# Minibinder variants against Acidilobus RNA polymerase subunit F

The target was DNA-directed RNA polymerase subunit F from Acidilobus.

Target sequence: MLRRIESRRYLTYAEARKILEDRVAESGGALNPTQDRTWQYLRLFGNIDPGTAREAVDELVKGGIPEYLAVELVNMCPNEDGYINTILSSEEGLKINEELLGKVREVLSKACAQQGQ

Starting binder sequence: SLIEEFADAMRKRYGGKVDDALKKIEDLAEKVKNMSKKEFIDTMKEITRLMKKAGVDLAIQALIRQAFIAAKSGKQKYFKQQMESIIDVLENQ

In silico complex, binder last:
């Protein structure tokens, strides 16, 4: 939705929420119906600090996770290894082991604990 | 219904290649509340495989996984809003 298809630069929901909030503030709160639906959606799912979200994505990418999956992990903040594994398994070339799962848990624990900051 | 609208949008975007994935998604939507976690995880992996085979965009695949993880977690309001957002993306972008 808020990304370029040929790019590794996907936005987290937190970042998309901030962009839309800034745009709403500039326009005095006027939203068309499509923007309003997007806003309601982002308020439910993009509740962590946008800077924290981007940092978490960058840490996961450094750990070998493709950016699109890192963004999915940060957007979801999964709290169970089964859900983390499900997301990571969508990338066939990714070796999923305890070291990778541990890194993901560590990064998400920090990023998701600071919701709304 | 919301799932019927989603399925129609997927078929319009990707053609009949998504029919196998959609059959599993529709079945999952009916069963998700009562599935074991293991059944859910295995089902989501199979749906992901079928979507990849059909050439579904990676971003759409991720949104579908997120929607159903929310549903499995008891967050039905979030599931509904997520599915509505997916339909909007499929029809508008």
């Amino acid at each position: 939705m808020l990304r370029r298809i040929e790019s590794r630069r996907y936005l987290t929901y937190a970042e998309a929420r901030k962009i839309l909030e800034d745009r709403v503030a500039e326009s005095g709160g006027a939203l068309n119906p499509t923007q309003d639906r997007t806003w309601q959606y982002l308020r439910l799912f993009g509740n962590i600090d946008p800077g924290t979200a981007r940092e978490a994505v960058d840490e996961l990418v450094k750990g070998g996770i493709p950016e699109y999956l890192a963004v999915e992990l940060v957007n979801m903040c999964p709290n169970e290894d089964g859900y983390i594994n499900t997301i990571l398994s969508s990338e066939e070339g990714l070796k999923i082991n305890e070291e990778l799962l541990g890194k993901v848990r560590e990064v998400l624990s920090k990023a998701c604990a600071q919701q709304g900051q | 219904s919301l799932i019927e609208e989603f399925a129609d949008a997927m078929r319009k975007r990707y053609g009949g290649k998504v029919d196998d994935a959609l059959k599993k998604i529709e079945d999952l939507a009916e069963k998700v509340k009562n599935m074991s976690k293991k059944e859910f995880i295995d089902t989501m992996k199979e749906i992901t495989r079928l979507m990849k085979k059909a050439g579904v965009d990676l971003a759409i695949q991720a949104l579908i996984r997120q929607a159903f993880i929310a549903a499995k977690s008891g967050k039905q309001k979030y599931f509904k809003q997520q599915m509505e957002s997916i339909i909007d993306v499929l029809e508008n972008q």

All structures and effects on binding described here were computed from predictions of the interface, not measured.

## K72A

Binder K72, on helix 4, rested against target Y83 and was cut back to alanine. Predicted affinity was about the same, so the starting design remained the parent, the best design so far and the basis for the next mutation. A72 only grazed the tyrosine, which suggests that the lysine's contact with the ring had contributed little.

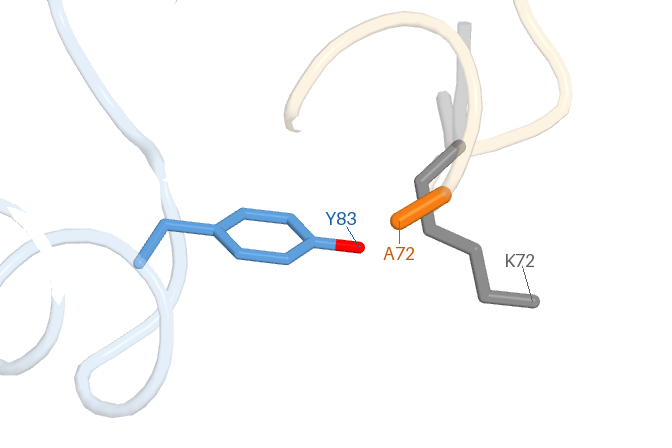
Binder mutation K72A beside target Y83, with the old side chain in gray, the new one in orange and the target in blue. In every panel, a dashed line is a polar contact in that particular model; a bond that most other predictions lack is treated as absent in the text.

## K37H

On binder helix 3, K37 lay against target E80 and formed a salt bridge with it. With histidine in its place, the variant ranked lower and was dropped. Its pose was too uncertain to assign contacts. Histidine is shorter, stiffer and mostly uncharged, so it may have given up the lysine's interactions without supplying useful packing in return.

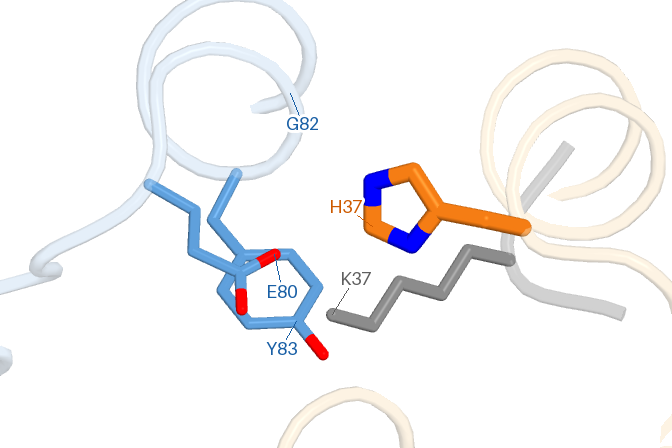
Binder mutation K37H with target E80, G82 and Y83.

## K52R

Arginine replaced binder K52, a helix 3 residue that hydrogen-bonded to the backbone of target S90. The ranking hardly moved, and the parent kept its lysine. R52 preserved the bond and also leaned on target S90 and E92. Either long, basic side chain seemed adequate as a donor, with no evident benefit from the added contact.

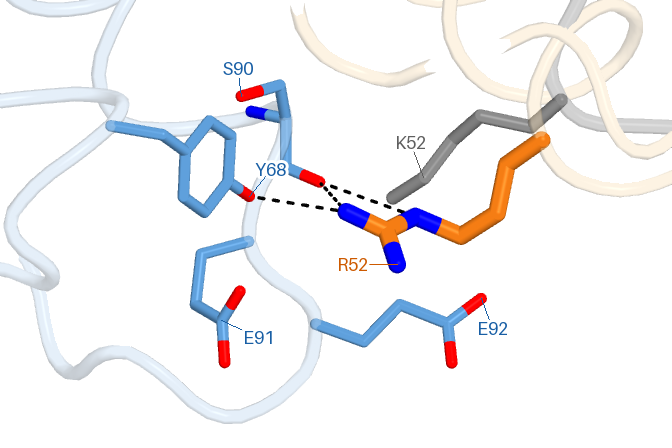
Binder mutation K52R with target Y68, S90, E91 and E92.

## R65Y

Binder R65, on helix 4, made a salt bridge with target E72 and a hydrogen bond to target S90. When it was changed to tyrosine, predicted affinity decreased sharply, and the mutation was discarded. The binder could no longer be placed reliably on the target. Loss of the positive charge is a plausible cause, though a rigid ring may also have fitted the site poorly.

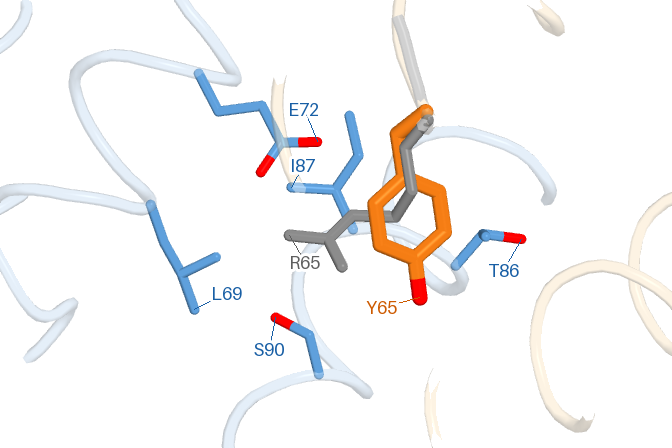
The R65Y variant laid onto the parent's pose, with target L69, E72, T86, I87 and S90.

## R65K

The same binder arginine, partner to target E72 and S90, was next exchanged for lysine. This variant ranked level with the parent and was not adopted. K65 kept both the salt bridge and the hydrogen bond. Elsewhere, binder L63 met target Y41 and binder D88 met target R37, while binder Y78 lost target F45. A flexible, positively charged side chain appeared sufficient at position 65, even without arginine's guanidinium group.

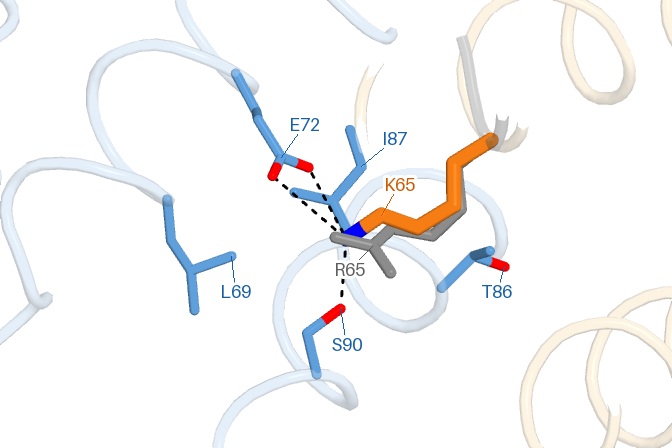
Binder mutation R65K with target L69, E72, T86, I87 and S90.

## V89L

Binder V89, on helix 5, had no consistent contact with the target and was enlarged to leucine. Predicted affinity was essentially unchanged, so valine stayed. L89 found no stable partner on the target either, which probably explains why this conservative swap mattered so little.

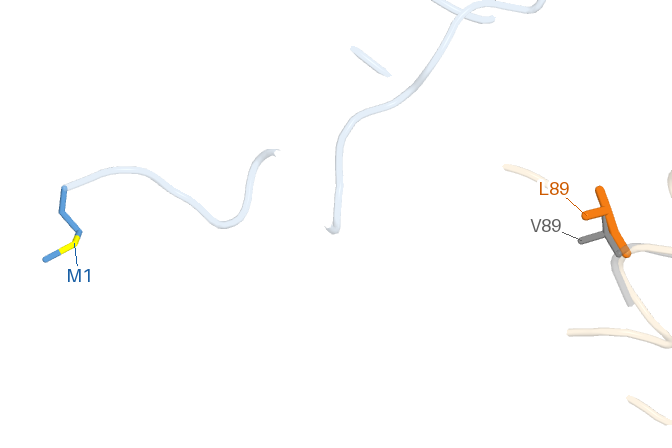
Binder mutation V89L with target M1.

## D88K

This mutation reversed the charge of binder D88, a helix 5 residue that only brushed target T34. The variant was predicted to bind about as well as the parent, which was retained. K88 sat near the like charge of target R37, and binder I69 lost contact with target I87. Both changes look unfavorable, so the contacts do not readily explain the tolerance. Solvent may have softened the repulsion.

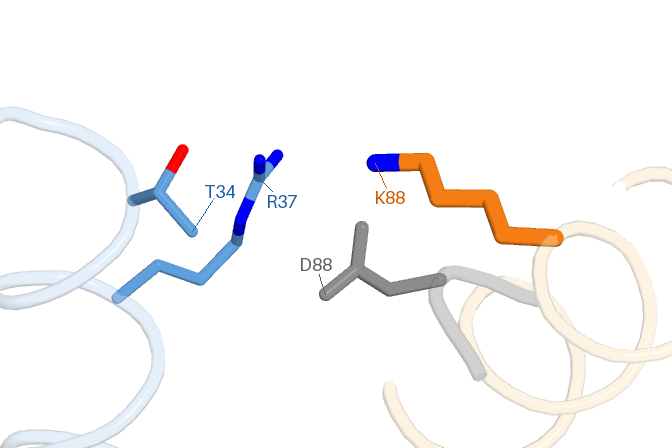
Binder mutation D88K with target T34 and R37.

## K37M

Methionine took the place of binder K37, the lysine salt-bridged to target E80. Predicted affinity was much higher, and this variant became the parent. M37 settled against target G82 and Y83, and binder I41 gained contact with target N85.

Glycine leaves the helix backbone exposed, and the adjacent tyrosine offers a broad ring. A long, flexible, nonpolar side chain probably covered that patch well enough to outweigh the lost salt bridge. Surface ion pairs are often worth little because water competes for both charges.

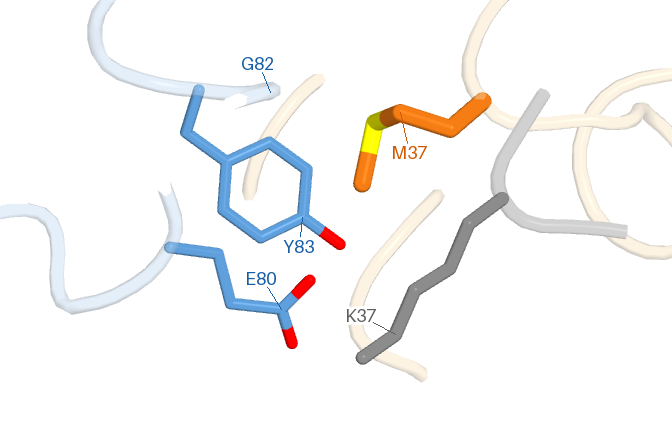
Binder mutation K37M with target E80, G82 and Y83.

## R65S

In the new parent, binder R65 paired with target E72 and lay against target S90. Shortening it to serine gave a variant that ranked far worse and was set aside. S65 made only glancing contact with target E72, T86 and I87. Binder T48, A62 and Y78 lost their respective contacts with target S90, E72 and L44, although binder M37 picked up target E80.

With a small and a large neutral residue both predicted to bind much worse, and lysine tolerated, the likely requirement was a positive charge able to reach target E72.

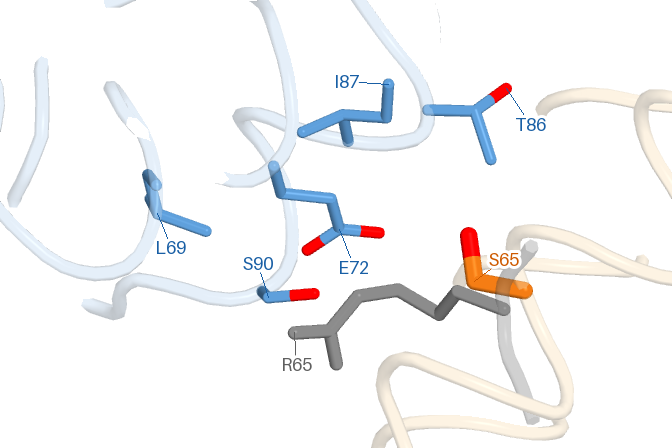
Binder mutation R65S with target L69, E72, T86, I87 and S90.

## K45R

Binder K45, on helix 3, touched target S89 in this parent and was mutated to arginine. There was no appreciable change in predicted affinity, and the lysine was kept. R45 added a hydrogen bond to target S89 while staying against it. Binder R65 also bonded to target S90, and binder I69 reached target T86. The new hydrogen bonds may simply have replaced bonds to water.

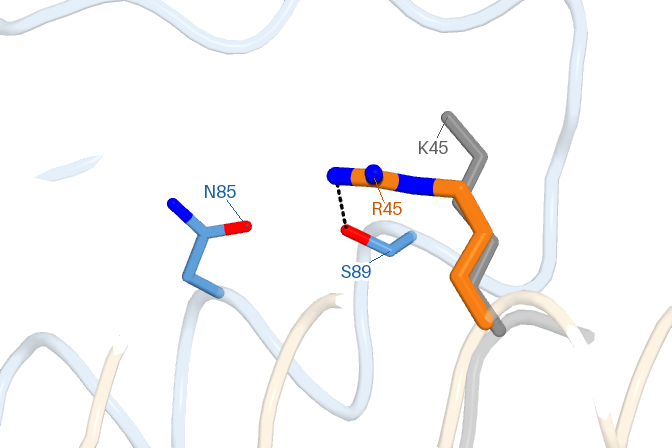
Binder mutation K45R with target N85 and S89.

## Q82K

Lysine was substituted for binder Q82, which sat against target F45 from helix 5. The variant ranked alongside the parent and was not carried forward. K82 held the same contact, while binder S73 gained target Y83 and binder Y78 lost target L44. The methylene groups of lysine could presumably lie on the phenyl ring much as those of glutamine did.

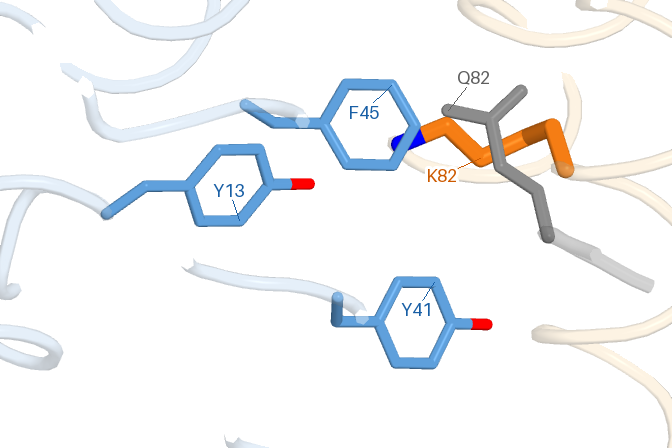
Binder mutation Q82K with target Y13, Y41 and F45.

## S85F

Binder S85, a small helix 5 residue touching target Y41, was replaced by phenylalanine. Predicted affinity increased, making K37M+S85F the parent. F85 had the same partner, and binder Q82 gained a hydrogen bond to that tyrosine. An aromatic ring probably covered target Y41 more fully than serine could, though the neighboring hydrogen bond may have contributed too.

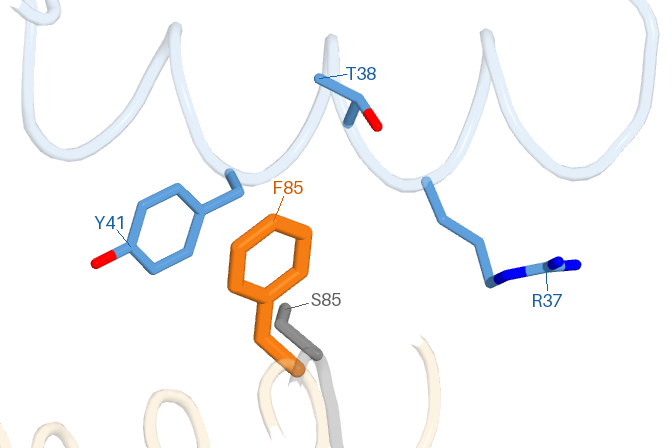
Binder mutation S85F with target R37, T38 and Y41.

## K72H

Binder K72, still resting on target Y83, was changed to histidine. The ranking stayed about where it was, and so the parent stood. H72 both contacted the tyrosine and hydrogen-bonded to it, while binder S73 traded its hydrogen bond to that residue for one involving backbone. As alanine had also been neutral, the side chain at 72 seemed to have little influence.

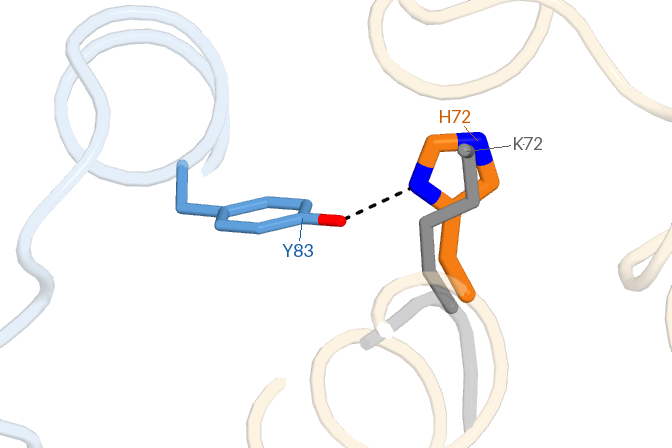
Binder mutation K72H with target Y83.

## M37S

Serine replaced binder M37, which covered target G82 and Y83. This variant was predicted to bind worse, so methionine remained. S37 scarcely reached the glycine, and binder F40 lost its contact with target Y83. This supported the inference that methionine helped through its own nonpolar packing, beyond merely removing a charge.

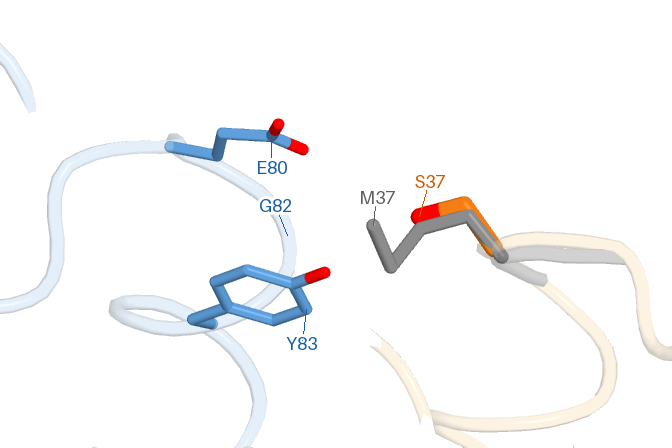
Binder mutation M37S with target E80, G82 and Y83.

## Q81I

Binder Q81, on helix 5, was only in marginal contact with target L44 when it was mutated to isoleucine. The variant ranked higher, and K37M+Q81I+S85F became the parent. I81 nestled against target L44 and F45, and binder Y78 gained contact with that phenylalanine. A branched hydrocarbon likely suited these two nonpolar residues better than an amide, which is costly to take out of water.

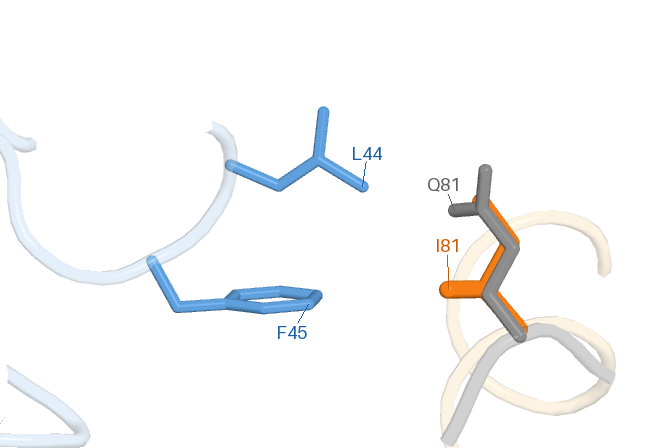
Binder mutation Q81I with target L44 and F45.

## F85L

Binder F85, lying against target Y41, was swapped for leucine. Predicted affinity was lower, and phenylalanine was retained. L85 still touched the tyrosine, so the contact partners alone did not explain the difference. With both serine and leucine ranking below phenylalanine, the site appeared to prefer a large, flat ring.

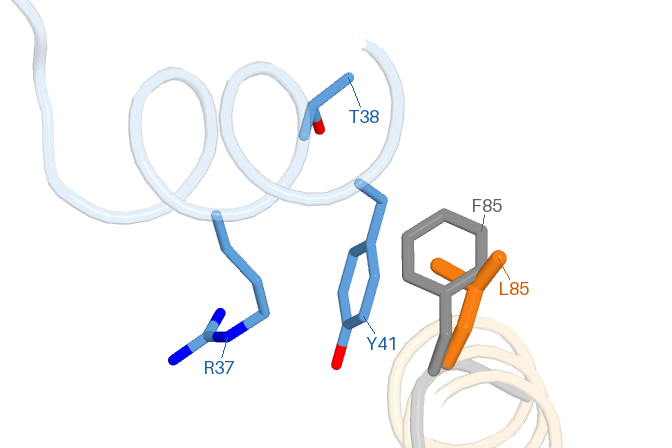
Binder mutation F85L with target R37, T38 and Y41.

## F40Y

Binder F40, on helix 3, contacted target Y83 and T86, and mutation to tyrosine added a hydroxyl to its ring. Predicted affinity held roughly steady, leaving the parent in place. Y40 kept both partners. Nearby, binder M37 gained target E80, binder I41 shifted from target N85 to T86, binder K45 hydrogen-bonded to target N85, and binder I69 lost target T86. The shared ring probably did the work, since the hydroxyl made no hydrogen bond to the target.

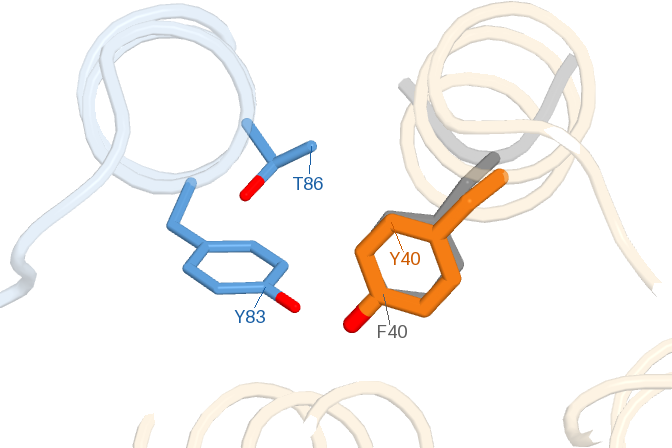
Binder mutation F40Y with target Y83 and T86.

## K37M+Q81I+S85F

The best design overall carried K37M+Q81I+S85F. It ranked far higher than the starting binder, and its interface was predicted with confidence.

Final binder sequence: SLIEEFADAMRKRYGGKVDDALKKIEDLAEKVKNMSMKEFIDTMKEITRLMKKAGVDLAIQALIRQAFIAAKSGKQKYFKIQMEFIIDVLENQ

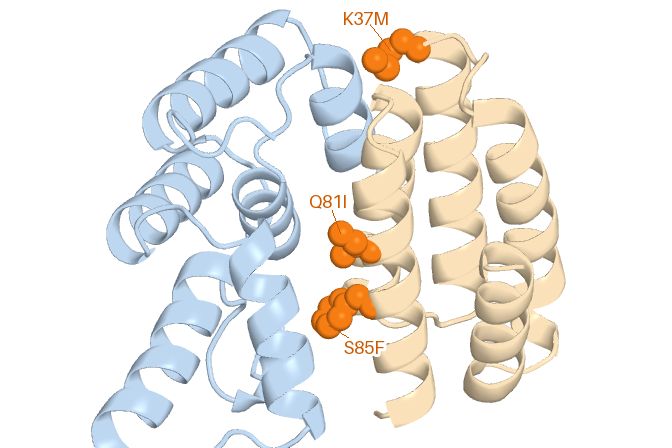
The whole final complex, with the target in pale blue, the binder in pale orange and the side chains changed by K37M+Q81I+S85F as orange spheres.

## What this target wants from a binder

The predictions favored nonpolar coverage of two target patches. On binder helix 3, that meant a long hydrophobic side chain, here methionine, at position 37 over target G82 and Y83, with either phenylalanine or tyrosine beside it at 40. On binder helix 5, it meant isoleucine at 81 against target L44 and F45, and an aromatic ring at 85 against target Y41.

On binder helix 4, they favored arginine or lysine at 65 to pair with target E72. In the final model, binder Q66 also hydrogen-bonded to target Y13 and Y41, and binder I69 sat among target M76, Y83, T86 and I87. Neither position was mutated, so their importance remained untested.

The changes to avoid, by these predictions, were neutral residues such as serine or tyrosine at binder position 65, shorter polar residues at 37, and smaller side chains in place of the ring at 85. The mutations tried at binder positions 45, 52, 72, 82, 88 and 89 made little difference, even when they added hydrogen bonds. Every gain in predicted affinity came from replacing a polar or charged binder residue with a hydrophobic one next to an aromatic residue of the target.